Researcher: What surface does this nanobody cover on large ribosomal subunit protein eL31?

Target sequence: MAPAKKGGEKKKGRSAINEVVTREYTINIHKRIHGVGFKKRAPRALKEIRKFAMKEMGTPDVRIDTRLNKAVWAKGIRNVPYRIRVRLSRKRNEDEDSPNKLYTLVTYVPVTTFKGLQTVNVDEN

Starting nanobody: QVQLVESGGGLVQPGGSLRLSCAASGFTFSKGHFSWVRQAPGEGFEWVSSINEFGSTADGDSAKGRFTTSRDDAKNTLYLQMSNLQPEDTGVYYCATVVFYSLDDDSDSWGQGTQVTVSS

Modelled complex:
Amino acid sequence: MAPAKKGGEKKKGRSAINEVVTREYTINIHKRIHGVGFKKRAPRALKEIRKFAMKEMGTPDVRIDTRLNKAVWAKGIRNVPYRIRVRLSRKRNEDEDSPNKLYTLVTYVPVTTFKGLQTVNVDEN
Amino acid sequence: QVQLVESGGGLVQPGGSLRLSCAASGFTFSKGHFSWVRQAPGEGFEWVSSINEFGSTADGDSAKGRFTTSRDDAKNTLYLQMSNLQPEDTGVYYCATVVFYSLDDDSDSWGQGTQVTVSS
């Protein structure tokens, strides 16, 4: 009877989804669009949100939820929100033809106040 | 250099329809994220709708149920189909683009706009 083959072993973590994580952030949009003309503020805000997500989650594949897009644009061009609460979710890409195994979904978190909000992990357990 | 040219505006009666076009050049159209924005006389700019590089749309409250945004990547053209137009829809309609793979400010642009007038 041959023993089972031992491969290289990974530690089994309790978050077995070791590359799947969700965090909420408050992004200071005003700081990131400082000096940008009114017509370009909303487009630049979306670029900065995507860049933030790529940096924080380490994925080049970042997908912006349509409700977040609406939140950036809906108050008018001059009224791009100064701060926005977002949820960054790094997920497995089920498309095996994709060059990226992971992607980050950025969703909008509606809040009535930003006072006291901190970066938090959103635990699914 | 990025260029956006809107067309298709005009005078229409209440309840009528128009299809606006935005011809784009100077960048890879299939990579563009586009928005329609309008400005009524004496008002600020109002976001109408957006369409991303994957074809997914987001609509402003004024557009919901009446306007459809689409893109034809083979023709490098963005469309806004407007129906059931009302006098409140009168204004200049602009297309704007953001190209997410570049932070170059020249890749983000607005067109000159096309006038839509809905006579009461």

Modeller: It covers a largely helical, positively charged surface, where target K39, K40, R44, K47, R50 and K70 lie among the more hydrophobic P43, L46, W73 and I77. Numbering is sequential along each chain, not an antibody scheme. Structures and binding changes are computed, not measured, reflecting how a prediction model rates each variant's interface.

Researcher: What does L to A at nanobody position 103 do?

Modeller: L103, in CDR3, rests against target K47. Predicted binding is weaker with alanine, so the starting design stays. The variant cannot be placed reliably on the target, which leaves the loss of that packing as only a possible cause.

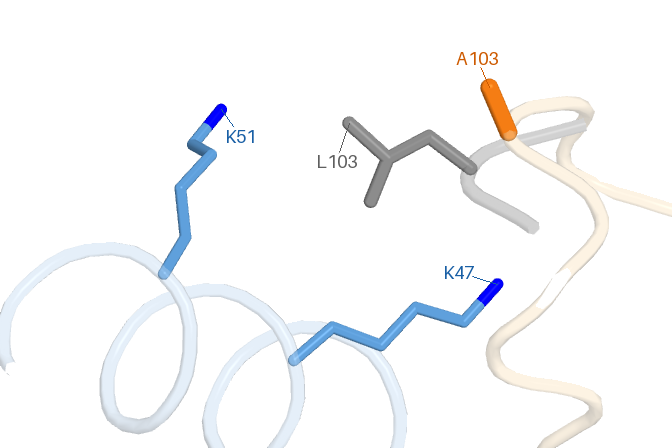
L to A at position 103, overlaid on the earlier pose, with the old side chain gray, the new one orange and target K47 and K51 blue. In every panel, a dashed line is a polar contact in that particular model; the description keeps to bonds found in a majority of the models.

Researcher: What about N to L at position 52, F to Y at 54 and S to G at 102?

Modeller: N52 and F54, in CDR2, have no consistent partners, while S102 in CDR3 makes a backbone hydrogen bond to target K47. Predicted binding is far stronger, and this becomes the best design so far. L52 now meets target T66 and N69, and Y54 lies against R63. Binder H33 gains a hydrogen bond to target R50 and packing with N69, and binder S35 a hydrogen bond to W73. Positions 102 and 103 release K47. Broader CDR1 and CDR2 contact probably outweighs that loss, though no single mutation can take the credit.

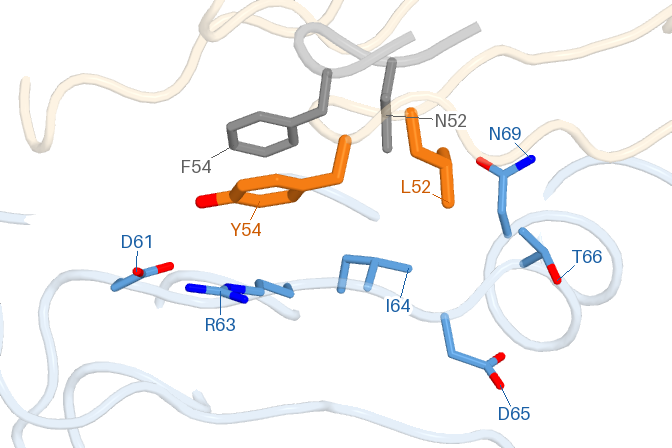
N to L at position 52 and F to Y at 54, with target R63, T66 and N69.

Researcher: From there, what about E to R at position 53, F to A at 100 and D to L at 108?

Modeller: E53 in CDR2 forms a salt bridge with target R50. In CDR3, F100 touches target K47, R50, K51 and M54, and D108 touches P43 and pairs with R44. The predicted effect is negative. R53 and A100 find no lasting partners, and L108 keeps only P43. Losing salt bridges and aromatic packing together is the likely cost.

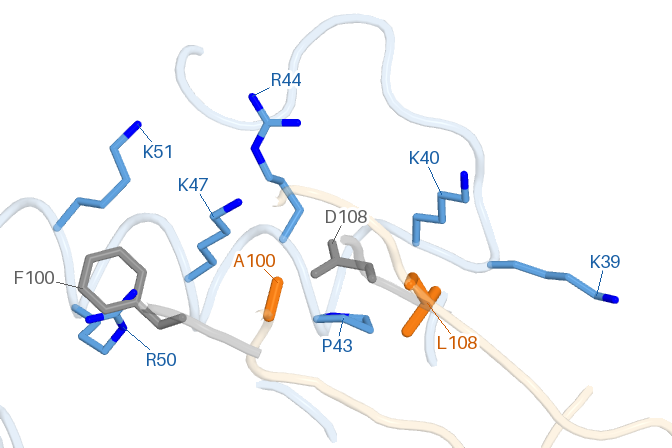
D to L at position 108 and F to A at 100, with target P43, R44, K47 and R50.

Researcher: And S to Y at position 35, S to R at 50 and D to Y at 108?

Modeller: S35 in CDR1 hydrogen bonds to target W73, S50 in CDR2 does so to N69, and D108 meets P43 and R44. This variant is predicted to bind far worse. Its placement is uncertain, but both serines may occupy spaces too tight for large side chains.

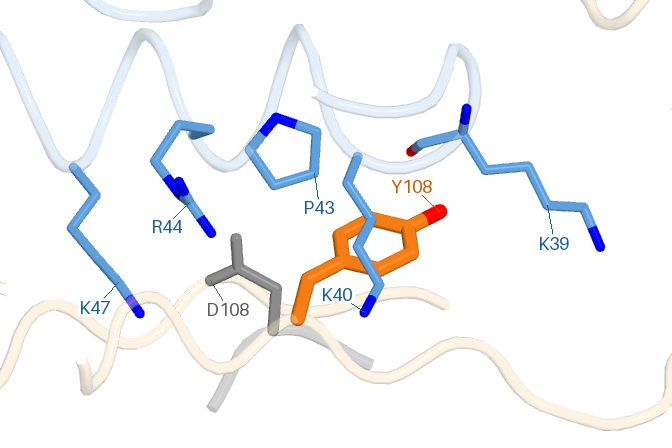
D to Y at position 108, overlaid on the earlier pose, with target P43, R44 and K47.

Researcher: How about L to S at position 52, Y to R at 54 and A to T at 58?

Modeller: In CDR2, L52 contacts target T66 and N69, Y54 contacts R63, and A58 contacts T66. The combination is expected to reduce affinity. T58 keeps its partner, but S52 disengages, R54 puts positive charge beside target R63, and binder H33 and S35 lose hydrogen bonds. Lost packing and repulsion plausibly both contribute.

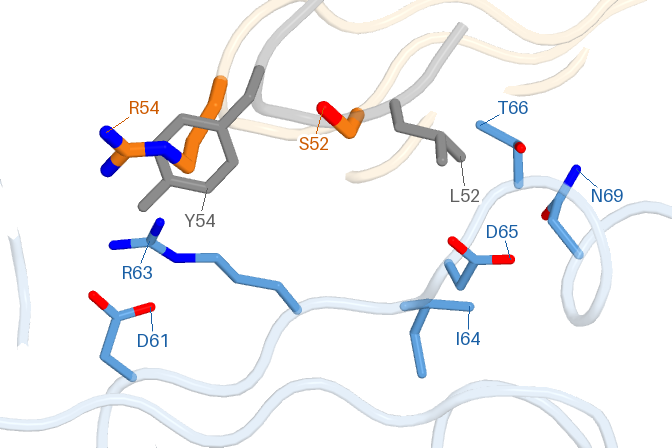
Y to R at position 54 and L to S at 52, with target R63, T66 and N69.

Researcher: What happens with D to E at position 104?

Modeller: D104 in CDR3 only grazes target K47. Predicted binding is essentially unchanged, and the mutation is not kept. Glutamate is just as peripheral, so its extra length apparently adds little.

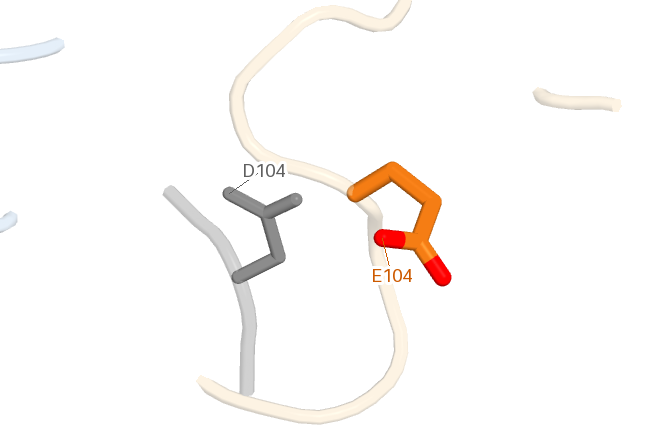
D to E at position 104, with the old binder overlaid on the new pose and no target residue close enough to draw.

Researcher: And D to E at position 59?

Modeller: D59 in CDR2 brushes target K70. The predicted effect is about neutral, so aspartate stays. E59 makes the same marginal contact, and although binder H33 loses its hydrogen bond to target R50, that seems to cost little here.

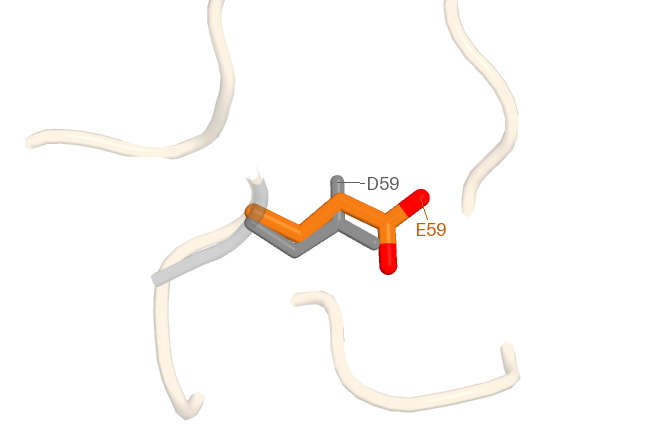
D to E at position 59, with no target residue near enough to show.

Researcher: And D to E at position 108?

Modeller: D108 sits against target P43 and forms a salt bridge with R44. This mutation is expected to enhance affinity, and it joins the best design so far. E108 keeps both interactions, lies along R44 and adds a salt bridge to K47, while binder F100 picks up target V62. The extra methylene probably lets the acid reach both positive side chains.

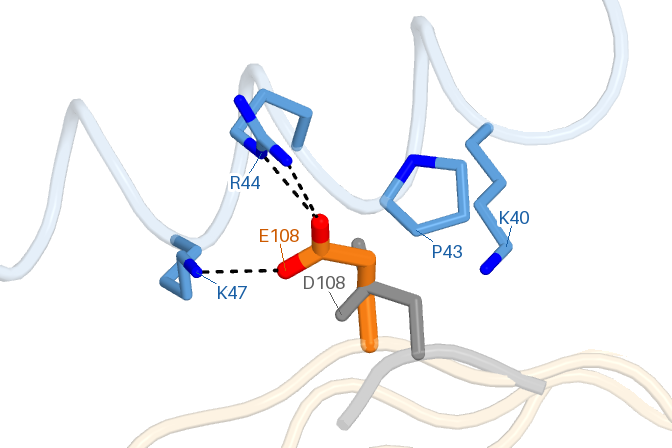
D to E at position 108, with target K40, P43, R44 and K47.

Researcher: On that background, what about H to D at position 33, F to L at 100 and S to W at 107?

Modeller: H33 in CDR1 touches target L46 and hydrogen bonds to R50 and N69. F100 lies against target R50, K51, M54 and V62, and S107 in CDR3 skims K47. Predicted binding is much weaker. D33 keeps only a salt bridge with R50, L100 meets K47, R50 and M54, and W107 has no stable partner. Binder S35 also loses its hydrogen bond, and E108 its bridge to target K47. The new charge pair seemingly cannot repay these losses.

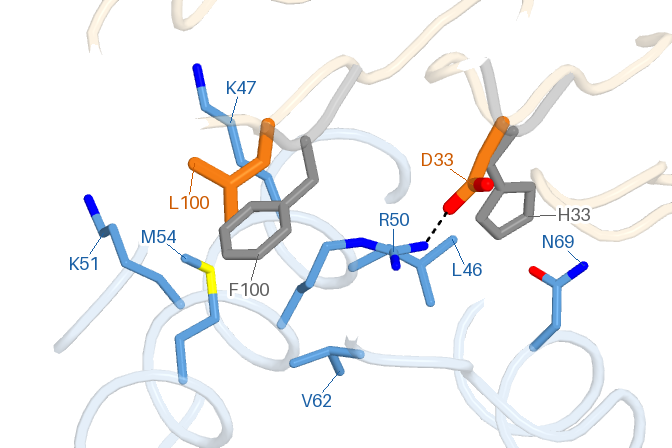
F to L at position 100 and H to D at 33, with target L46, R50, M54 and N69.

Researcher: What does T to D at position 97 do?

Modeller: T97 in CDR3 has only glancing contact with target P43. The predicted effect is strongly negative. D97 is no more engaged, but binder H33, V98 and F100 lose target L46, K47 and V62, respectively. Its own contacts do not explain the result; a charge at the loop's base may unsettle its neighbours.

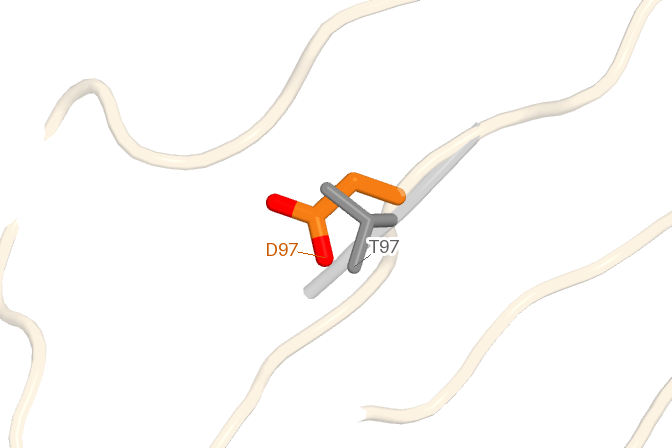
T to D at position 97, with no target residue within drawing distance.

Researcher: How about T to F at position 57, D to F at 59 and E to S at 108?

Modeller: T57 and D59 in CDR2 lightly touch target T66 and K70, respectively, while E108 bridges R44 and K47. The variant is predicted to bind much worse. Neither ring gains a real foothold, and S108 retains only P43. Binder D61 gains a salt bridge to target K70, but the lost bridges at 108 and reduced packing elsewhere probably outweigh it.

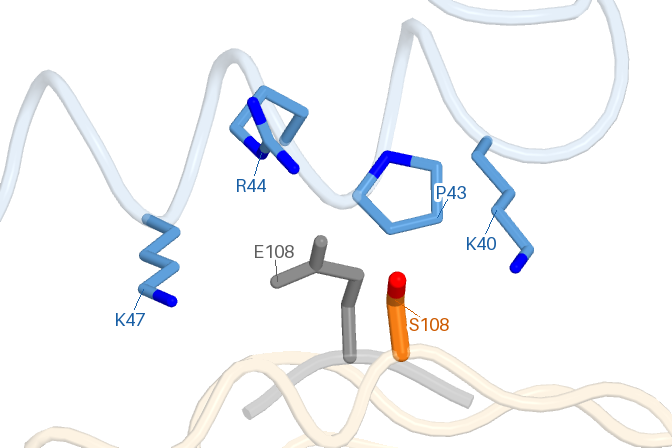
E to S at position 108, with target P43, R44 and K47.

Researcher: What about S to Y at position 50?

Modeller: Binder S50 hydrogen bonds to target N69. Tyrosine is expected to reduce affinity sharply. No dependable bound arrangement emerges, so crowding by the ring is only an inference.

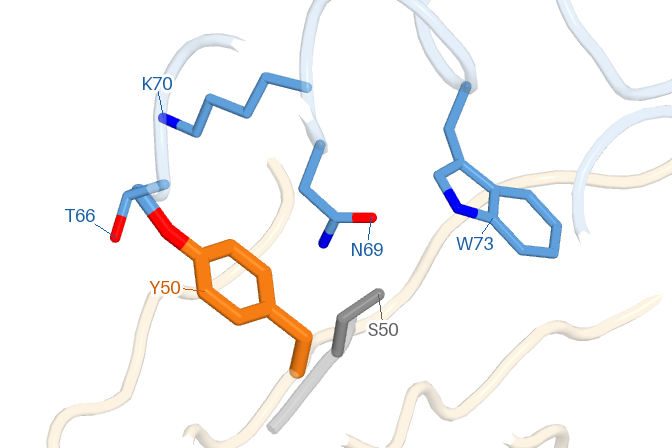
S to Y at position 50, with target T66, N69, K70 and W73.

Researcher: And L to I at position 52, E to K at 53 and F to A at 100?

Modeller: L52 covers target T66 and N69, E53 pairs with R50, and F100 contacts R50, K51, M54 and V62. Predicted binding is far weaker. I52 keeps only T66, K53 just grazes target D61, and A100 scarcely reaches R50. Removing both the acid and the ring around target R50 is a likely cause, though their shares cannot be separated.

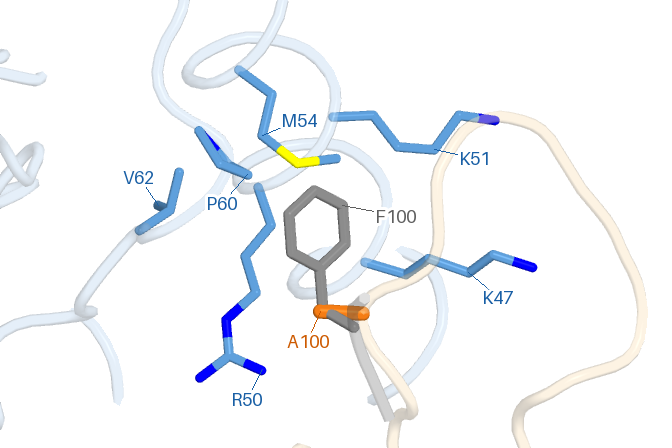
F to A at position 100, with target R50, K51, M54 and V62.

Researcher: What comes of S to R at position 35, S to P at 56 and S to L at 107?

Modeller: S35 nestles against target W73 and hydrogen bonds to it, whereas S56 in CDR2 and S107 merely brush T66 and K47, respectively. The predicted effect is large and negative. The pose is too uncertain to give contacts. Arginine may crowd W73, consistent with the earlier variant carrying tyrosine here, but proline could also distort CDR2.

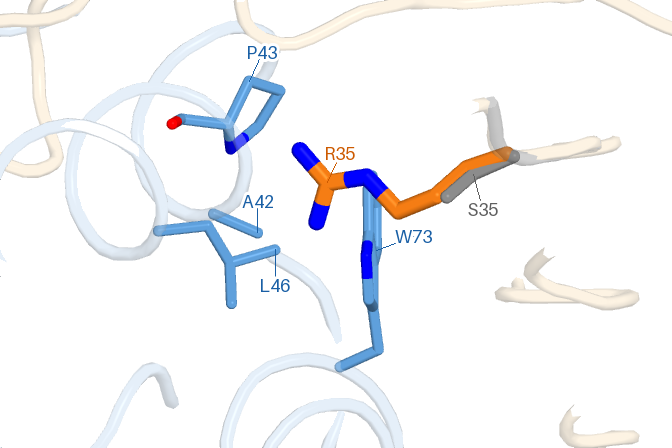
S to R at position 35, overlaid on the earlier pose, with target P43, L46 and W73.

Researcher: How about L to F at position 52, S to N at 56 and S to F at 107?

Modeller: L52 rests on target T66 and N69, and the serines sit at the fringe, by T66 and K47. This variant is predicted to bind worse. F52 adds target I64, while N56 and F107 stay marginal. However, binder H33 loses target L46 and S35 loses its hydrogen bond to W73, suggesting that added bulk disturbs the fit nearby.

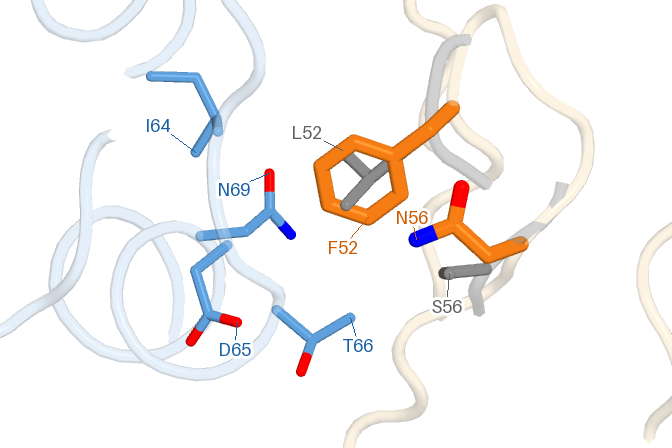
L to F at position 52 and S to N at 56, with target I64, T66 and N69.

Researcher: What does S to I at position 50 do?

Modeller: It replaces the serine that bonds to target N69. Predicted binding is much weaker. As with tyrosine, the binder has no trustworthy placement, which suggests this site needs a small polar side chain.

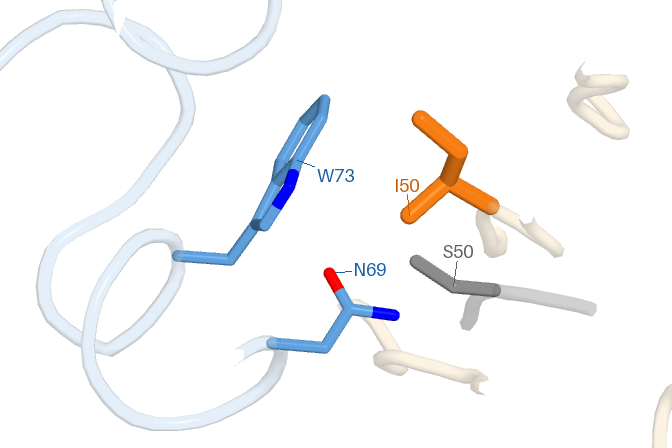
S to I at position 50, with target N69 and W73.

Researcher: And Y to T at position 54?

Modeller: In the best design so far, Y54 lies against target R63 and hydrogen bonds to target D61. The predicted effect is negative. T54 holds neither partner, and binder F100 loses target V62. Threonine has a hydroxyl too, but probably lacks the necessary reach and flat surface.

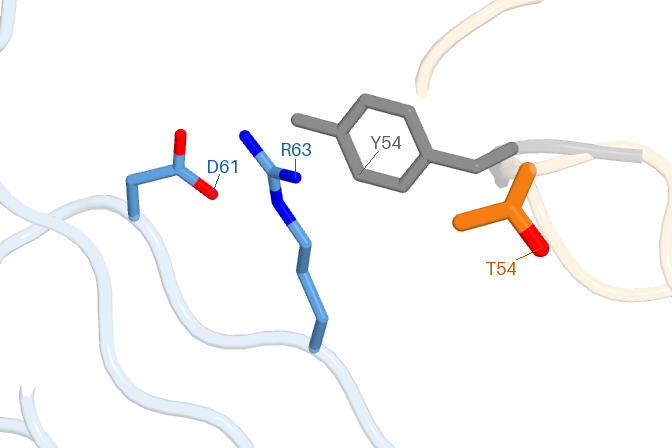
Y to T at position 54, with target D61 and R63.

Researcher: What about F to S at position 100?

Modeller: F100 spans target R50, K51, M54 and V62. Serine is expected to reduce affinity. It retains only R50, and binder H33 and V98 lose packing too. A new salt bridge from binder D105 to target K47 apparently cannot replace the ring's broad nonpolar contact.

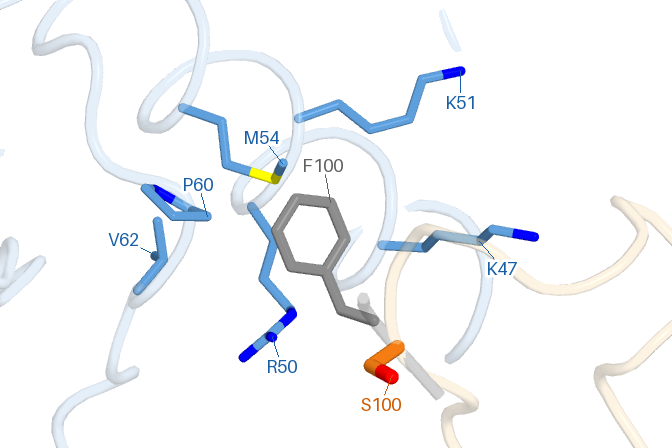
F to S at position 100, with target R50, K51, M54 and V62.

Researcher: Which design is best overall?

Modeller: It carries N to L at position 52, F to Y at 54, S to G at 102 and D to E at 108. It is predicted to bind far better than the start, with a confidently modelled interface.

Final sequence: QVQLVESGGGLVQPGGSLRLSCAASGFTFSKGHFSWVRQAPGEGFEWVSSILEYGSTADGDSAKGRFTTSRDDAKNTLYLQMSNLQPEDTGVYYCATVVFYGLDDDSESWGQGTQVTVSS

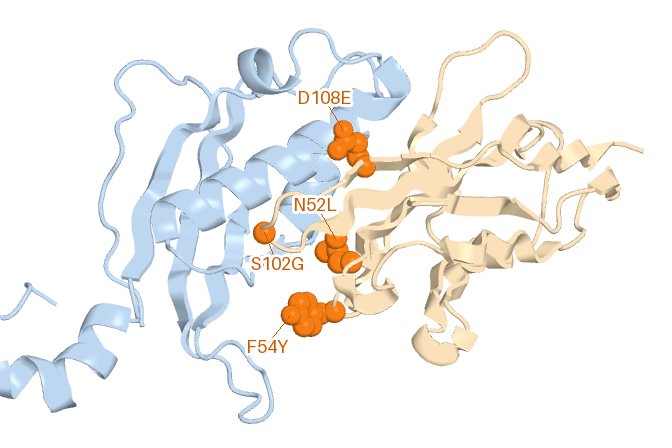
The final complex, with the target pale blue, the binder pale orange and side chains that differ from the start as orange spheres.

Researcher: What does this target want from a binder?

Modeller: The predictions favor acids that reach its positive side chains: glutamate at binder position 108 for target R44 and K47, and probably at 53 for R50. They favor phenylalanine at 100 against the patch around target M54, and tyrosine at 54 beside target D61 and R63. Binder L52 and H33 appear well suited near target N69, although they change only in combinations. Framework V37, F45, W47 and W110, never varied, cover the region around target K39, W73 and I77.

The predictions also favor small hydrogen-bonding serines at binder position 50 and, less directly, 35. They argue against bulk at those sites, aspartate at 97 and trimming the rings at 54 or 100, and more tentatively against placing positive charges beside the target's arginines.